The surface covered by this binder is a mostly helical patch on an EAL domain-containing protein from Enterobacteriaceae, where exposed hydrophobic side chains are flanked by serines and acidic residues. The binder is a 72-residue miniprotein that lays two helices across it. All structures and outcomes here are computed, and none has been measured.

Target: RSGTSKLFTAAMREEEVNNLRLHQALCDDLHSEGFHLVLQPIVSFESQRPCKEGECLIRWQSNVLGFVPPDKFIALAEHTGMIVPLGKWIIETACRELAAFITRGAARDFKLHVNISAIQLQQPDFAQHLLESIHANDLMNSNICLEITESVLLHDTWRIVEILAYLRRLGVCIAIDDFGSGYSSLSYLHSLPFDCLKIDRRLICQFADDDKAESMIASLIVLAQGFKVPVVAEGIEDEAIKNQLRDLGCQKAQGYLFGHPAPFADFPFQASALTTCDNL

Starting binder: SDRDERMDRLFRKKNKIVKKIKKVLREKRRSGGSGGSEKLDRKLKRLKKKLRRLAIENFELMDEWEEELRNQ

Structure prediction before any mutation:
């Protein structure tokens, strides 16, 4: 019964209390106005035009806890199953925000990326709810791109492939997110229809300093070229890295070099020379 | 250890090709832009094809190891 044993027990109890508080706050705020969506531009390296693509990101300003980072509350939502109702809110709100964004002058063919977890894809009504949300806001199916991680293919592969193939046949775009960050399976990649590969920020930030990261990124870019799909490089903060990736054949990027996540209302929407993604 | 050695060999092969690609890209910039030399374009295409094959081999090796781990 040393002081070390008491400290370990107290630390475990404090962590438990914090998790319970986070879970309660999440449940309470799901039906309040603690959540909102922001938009981060995805720019094409053929950047003569206004930005036509962006990633939808959830933000939680908890009434009790203040700002809660997404990686913290999304993991909890997945663990507790709350990602299902939260995911429905995200989809509904994203479609509404995009419709308003287009009405204010954004491109009619603007493509909005929405992150989708494996748990959401496994819901029997996922495809129906998504398509109804798109239709209710007079959007095209091609206005929505589902970002899924490659790890989602470890769960009920046949059902997930069928749902994604169905949605893609109807015009919804599919992006594989966090490609190369851990688990990678060529057979899964071959079996899944997708329209885009995204290279994770953590791999990109190692590009200049790690020969293994450089080799992996170059390999992913040429692999994507074989599939005839574009690559989006995440976390670009440096012009030199942008230029090197462009030279290797990367077509698109996002990161602070091109703009921070911002509310849809604050996001420049003009197609003219007055505003471009390069000026955000 | 055998897996590590095969992965290291693949890394070295891929890294060598990436360095050759970067050299060709530098040569293309010095020659005044895209489309300046069909010879450099053909070399770049060949090197990218080689890198793609090595990348596929690397992913297949990782698939084999993941299968083995799941079956243990």
């Amino acid at each position: 019964r040393s002081g070390t044993s008491k400290l370990f027990t107290a630390a475990m109890r404090e962590e438990e209390v914090n998790n319970l508080r986070l879970h309660q706050a999440l449940c309470d705020d799901l039906h309040s106005e603690g959540f909102h969506l922001v938009l981060q531009p995805i720019v094409s390296f053929e950047s003569q035009r206004p930005c036509k693509e962006g990633e939808c990101l959830i933000r939680w300003q908890s009434n009790v806890l203040g700002f809660v980072p997404p990686d913290k509350f999304i993991a909890l939502a997945e663990h507790t199953g709350m990602i299902v109702p939260l995911g429905k809110w995200i989809i509904e709100t994203a479609c509404r925000e995009l419709a308003a964004f287009i009405t204010r002058g954004a491109a009619r063919d603007f493509k909005l990326h929405v992150n989708i977890s494996a748990i959401q894809l496994q819901q029997p009504d996922f495809a129906q709810h998504l398509l109804e949300s798109i239709h209710a806001n007079d959007l095209m199916n091609s206005n929505i791109c589902l970002e899924i991680t490659e790890s989602v293919l470890l769960h009920d592969t046949w059902r997930i492939v069928e749902i994604l193939a169905y949605l893609r046949r109807l015009g919804v775009c599919i992006a594989i997110d966090d490609f190369g960050s851990g688990y990678s399976s060529l057979s899964y990649l071959h079996s899944l229809p997708f329209d885009c590969l995204k290279i994770d920020r953590r791999l990109i930030c190692q590009f200049a300093d790690d020969d293994k990261a450089e080799s992996m990124i170059a390999s992913l870019i040429v692999l994507a070229q074989g599939f005839k799909v574009p690559v989006v490089a995440e976390g670009i903060e440096d012009e030199a890295i942008k230029n090197q990736l462009r030279d290797l054949g990367c077509q698109k990027a996002q990161g602070y070099l091109f703009g921070h996540p911002a509310p849809f209302a604050d996001f420049p929407f003009q197609a003219s020379a007055l505003t471009t993604c390069d000026n955000l | 250890s055998d897996r590590d050695e095969r992965m290291d060999r693949l890394f070295r092969k891929k890294n060598k090709i990436v360095k050759k690609i970067k050299k060709v890209l530098r040569e293309k910039r010095r020659s005044g832009g895209s489309g300046g030399s069909e010879k450099l374009d053909r070399k770049l295409k060949r090197l990218k094809k080689k890198l793609r094959r090595l990348a596929i081999e690397n992913f297949e090796l990782m698939d084999e190891w993941e299968e083995e781990l799941r079956n243990q």

Residues numbered up to 72 are the binder's, and higher numbers are the target's. The binder's first helix runs from Asp211 past Glu214 and Ala218 to Asp247, while its second lies over Val222, Leu223 and Leu186.

The first variant is V18I, in the first helix, where Val18 rests against Glu214 and Ala218. Predicted binding is improved, making this the running best. Ile18 sits on Ser215 and Ala218, and its extra carbon probably fills the space over these small residues. Elsewhere, Lys14 gains a hydrogen bond to Ser219, and Lys48 to the Leu248 backbone.

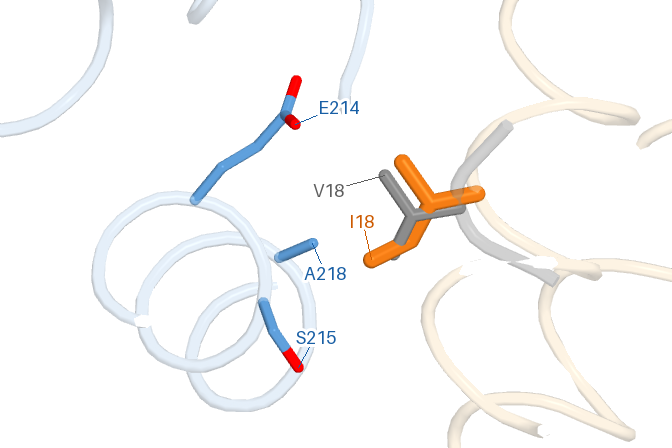
V18I beside Glu214, Ser215 and Ala218, with the old side chain gray, the new one orange and the target's residues blue. Each close-up shows one of several predicted models, with close polar atoms joined by dashes; only those that persist from model to model count as bonds in the text.

Next comes L25K+L51Y+M62Y. Leu25 lies against Asp247, Leu51 covers Ala218 and Val222, and Met62 has no steady partner. The variant falls far behind in the prediction, and the model cannot place it reliably. Tyrosine may be too bulky at 51, though the changes cannot be judged separately.

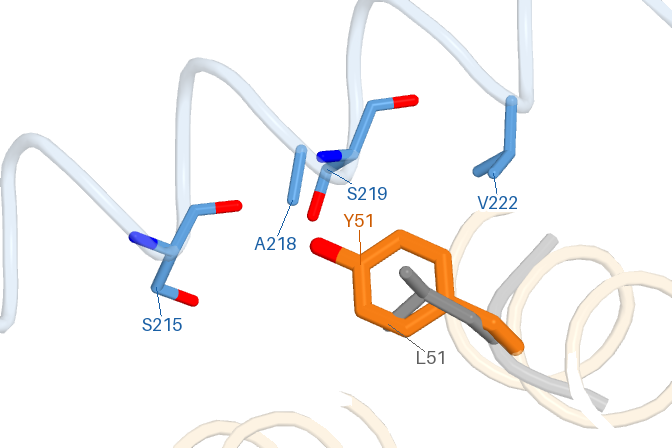
L51Y near Ala218, Ser219 and Val222, with the variant laid onto the earlier pose.

R52H replaces a second-helix arginine that stretches along Val222, Leu223 and Gly226. The modelled interaction gets weaker. His52 keeps Val222 and Leu223 but misses Gly226, suggesting that reach matters here.

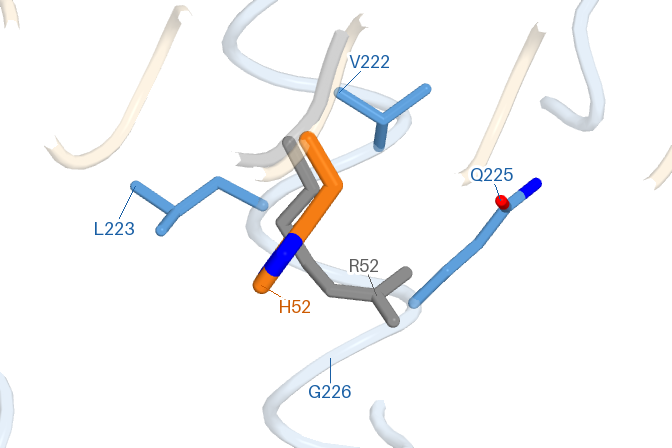
R52H with Val222, Leu223 and Gly226.

K48Q alters a lysine that leans on Val222 and hydrogen-bonds to the Leu248 backbone. It is predicted to strengthen binding greatly and becomes the running best. Gln48 keeps Val222 and gives up the hydrogen bond, while Lys22 settles against Asp247 and Leu248, and Leu25 against Leu248. Removing a positive charge from this lysine-rich region may let the first helix seat more closely.

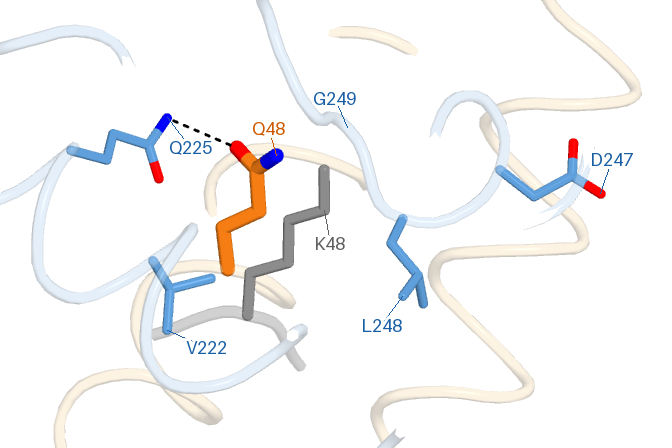
K48Q with Val222, Gln225, Asp247 and Leu248.

In D2E+L25S+N58E, only Leu25 starts with steady contacts, on Asp247 and Leu248. The variant comes out ahead in the prediction, and all three changes are carried forward. Ser25 hydrogen-bonds to the Asp247 backbone, Glu58 grazes Ser219, and Glu2 stays clear of the target. The hydrogen bond or the added negative charge could be responsible.

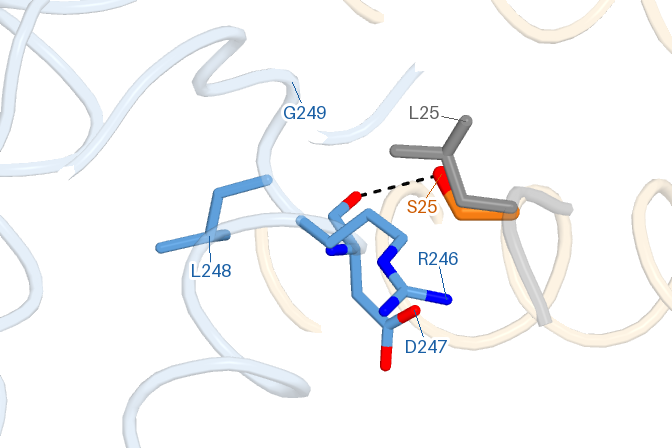
L25S beside Arg246, Asp247 and Leu248.

N15K changes a first-helix asparagine that only brushes Asp211 and Ser215. Predicted binding is essentially unchanged, so Asn15 stays. Lys15 forms a salt bridge with Asp211, but an exposed ion pair may gain little over contact with water.

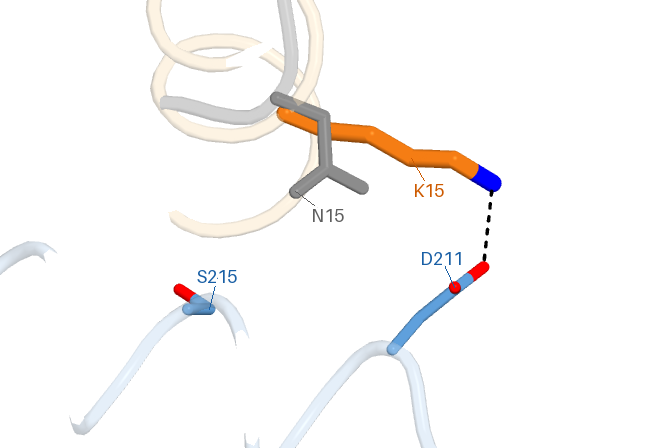
N15K with Asp211 and Ser215.

K22P+L51F+F59D involves both helices. Lys22 pairs with Glu214, Leu51 covers Ala218 and Val222, and Phe59 nestles among Leu186, Met216 and Leu223. By the model, this variant is far less likely to bind, and no dependable arrangement emerges. Each change is suspect: proline disrupts helices, phenylalanine may crowd position 51, and aspartate brings charge to a hydrophobic patch.

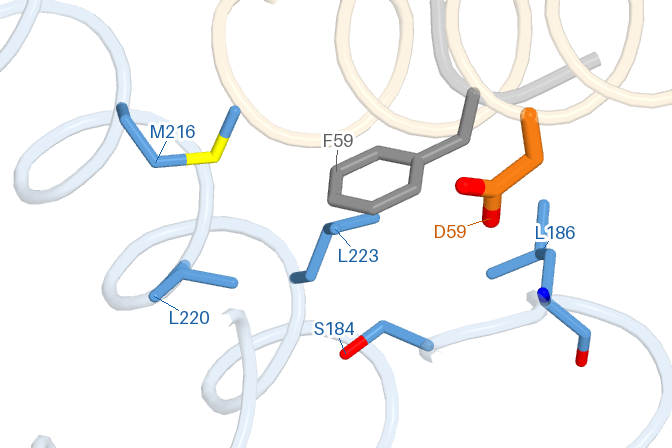
F59D among Leu186, Met216 and Leu223, with the variant laid onto the earlier pose.

I18T+K22L+I56K again replaces Lys22, along with Ile18, on Ser215 and Ala218, and Ile56, on Leu186 and Leu223. Predicted binding is sharply reduced. Thr18 retains only Ala218, Leu22 touches Glu214 without a salt bridge, and Lys56 finds no steady partner. Arg26 also loses its salt bridge to Asp247. Lost packing and lost charge pairing probably share the blame.

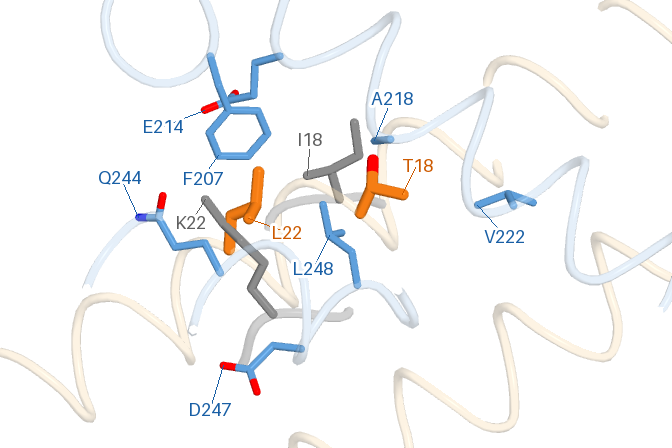
K22L and I18T near Glu214, Ala218, Gln244 and Leu248.

E58K reverses the charge of a second-helix residue that just reaches Ser219. The variant comes out behind in the prediction. Lys58 skims Met216, and Phe59 loses its own contact with that methionine. The cost may lie in this disturbed packing, or in adding charge to an already positive binder.

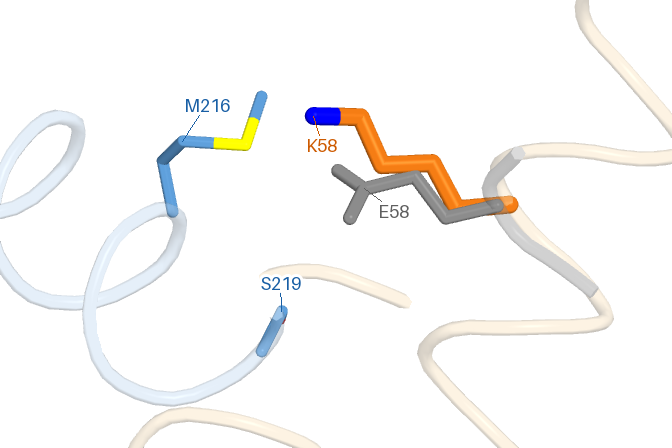
E58K with Met216 and Ser219.

Q48E makes the glutamine on Val222 acidic. The modelled interaction stays about as strong, and Gln48 is kept. Glu48 holds Val222 and adds a hydrogen bond to Gln225, so neutral and negative polar side chains seem equally acceptable.

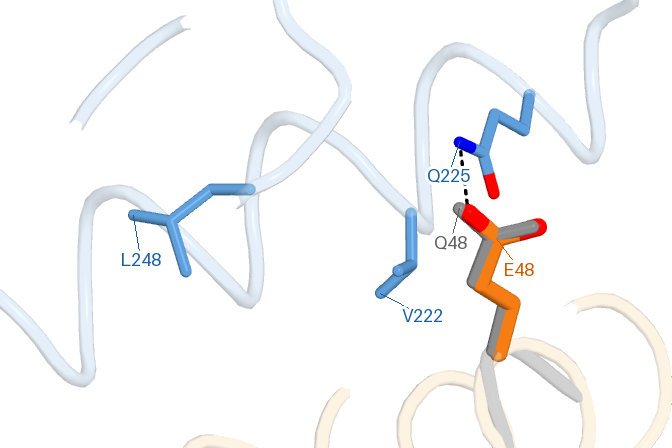
Q48E with Val222, Gln225 and Leu248.

In K14A+R52Q+I56M, Lys14 starts out hydrogen-bonded to Ser215 and Ser219. Arg52 runs along Val222, Leu223 and Gly226, bonding to the Val222 backbone, and Ile56 covers Leu186 and Leu223. The set is predicted to weaken binding greatly. Ala14 loses both serines and Gln52 keeps only packing on Val222, while Met56 preserves the isoleucine's partners. Shortening 14 and 52 is the likelier cause, consistent with R52H.

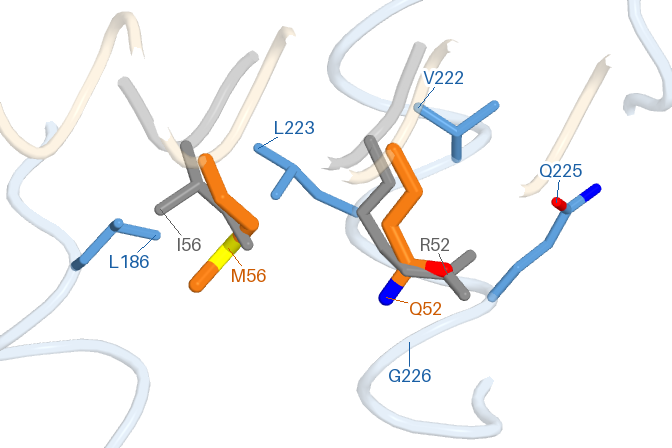
R52Q and I56M with Leu186, Val222, Leu223 and Gly226.

N15R revisits the asparagine lightly touching Asp211 and Ser215. The prediction comes out level with the running best. Arg15 pairs with Asp211 as lysine did, again suggesting that this salt bridge is worth little.

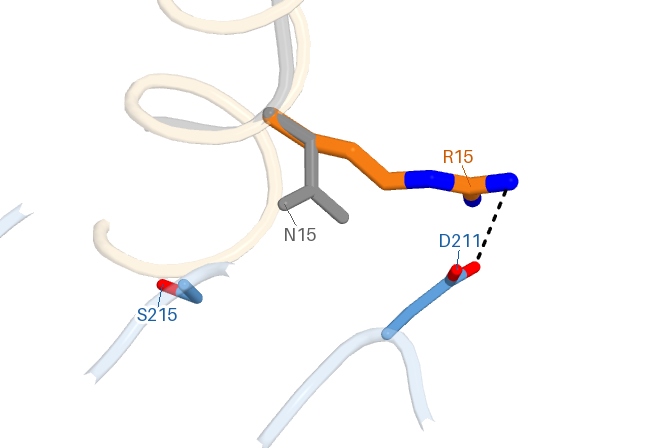
N15R with Asp211 and Ser215.

V24T changes a first-helix valine with no steady target contact. Predicted binding hardly moves, and Val24 stays. Thr24 is similar in size and also makes no lasting contact, which probably explains the tie.

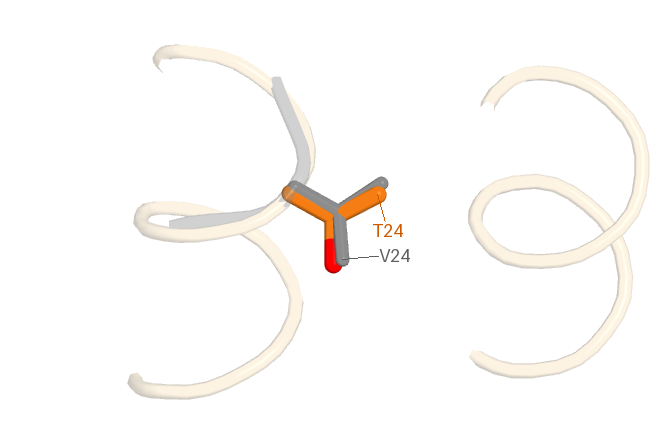
V24T, with no target residue close enough to draw.

Q48L puts a hydrophobic side chain where glutamine rests on Val222. The modelled interaction weakens. Leu48 only grazes Val222, Gln225 and Leu248, and Arg52 loses both Leu223 and its bond to the Val222 backbone. Branched leucine seems to fit worse than glutamine or glutamate, unsettling its neighbour a turn away.

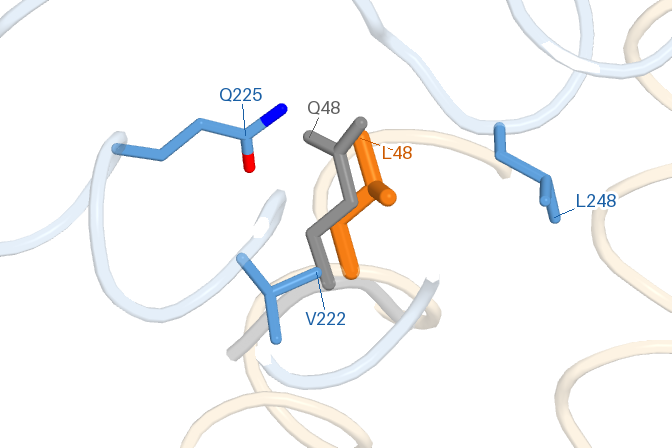
Q48L with Val222, Gln225 and Leu248.

R26K shortens the first-helix arginine that forms a salt bridge with Asp247. The variant is about as likely to bind, by the model, and Arg26 stays. Lys26 scarcely reaches Asp247, perhaps at little cost because Arg29 also pairs with that aspartate in the running best.

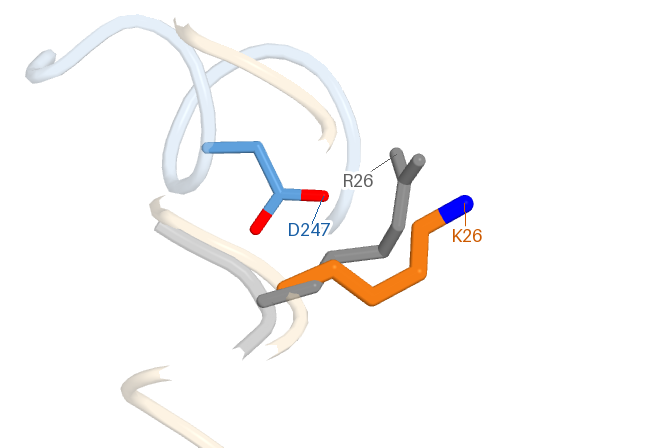
R26K with Asp247.

The best design overall carries D2E+V18I+L25S+K48Q+N58E. It comes out far ahead of the start in the prediction, with a confidently modelled interface.

Final binder: SERDERMDRLFRKKNKIIKKIKKVSREKRRSGGSGGSEKLDRKLKRLQKKLRRLAIEEFELMDEWEEELRNQ

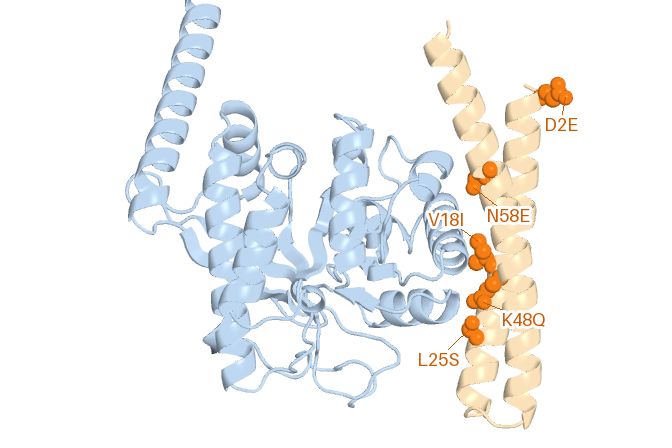
The final complex, with the target pale blue, the binder pale orange and the side chains that differ from the start as orange spheres.

The predictions favor a hydrophobic centre: binder Ile18 and Leu51 over the target's Ala218, and Ile56 and Phe59 on Leu186 and Leu223. Around it, they favor a long arginine at 52 reaching Gly226, glutamine or glutamate at 48 on Val222, and glutamate over lysine at 58. The best design also holds Ser215 and Ser219 with Lys14, Glu214 with Lys22, and Asp247 with Ser25 and Arg29, though none of these is tested alone. Positions 15, 24 and 26 tolerate the changes tried without predicted gain.

The model argues against lysine or leucine at 48 and against shorter side chains at 52. On evidence from combined changes only, it also discourages aromatic rings at 51, charges at 56 or 59, and giving up the lysines at 14 and 22.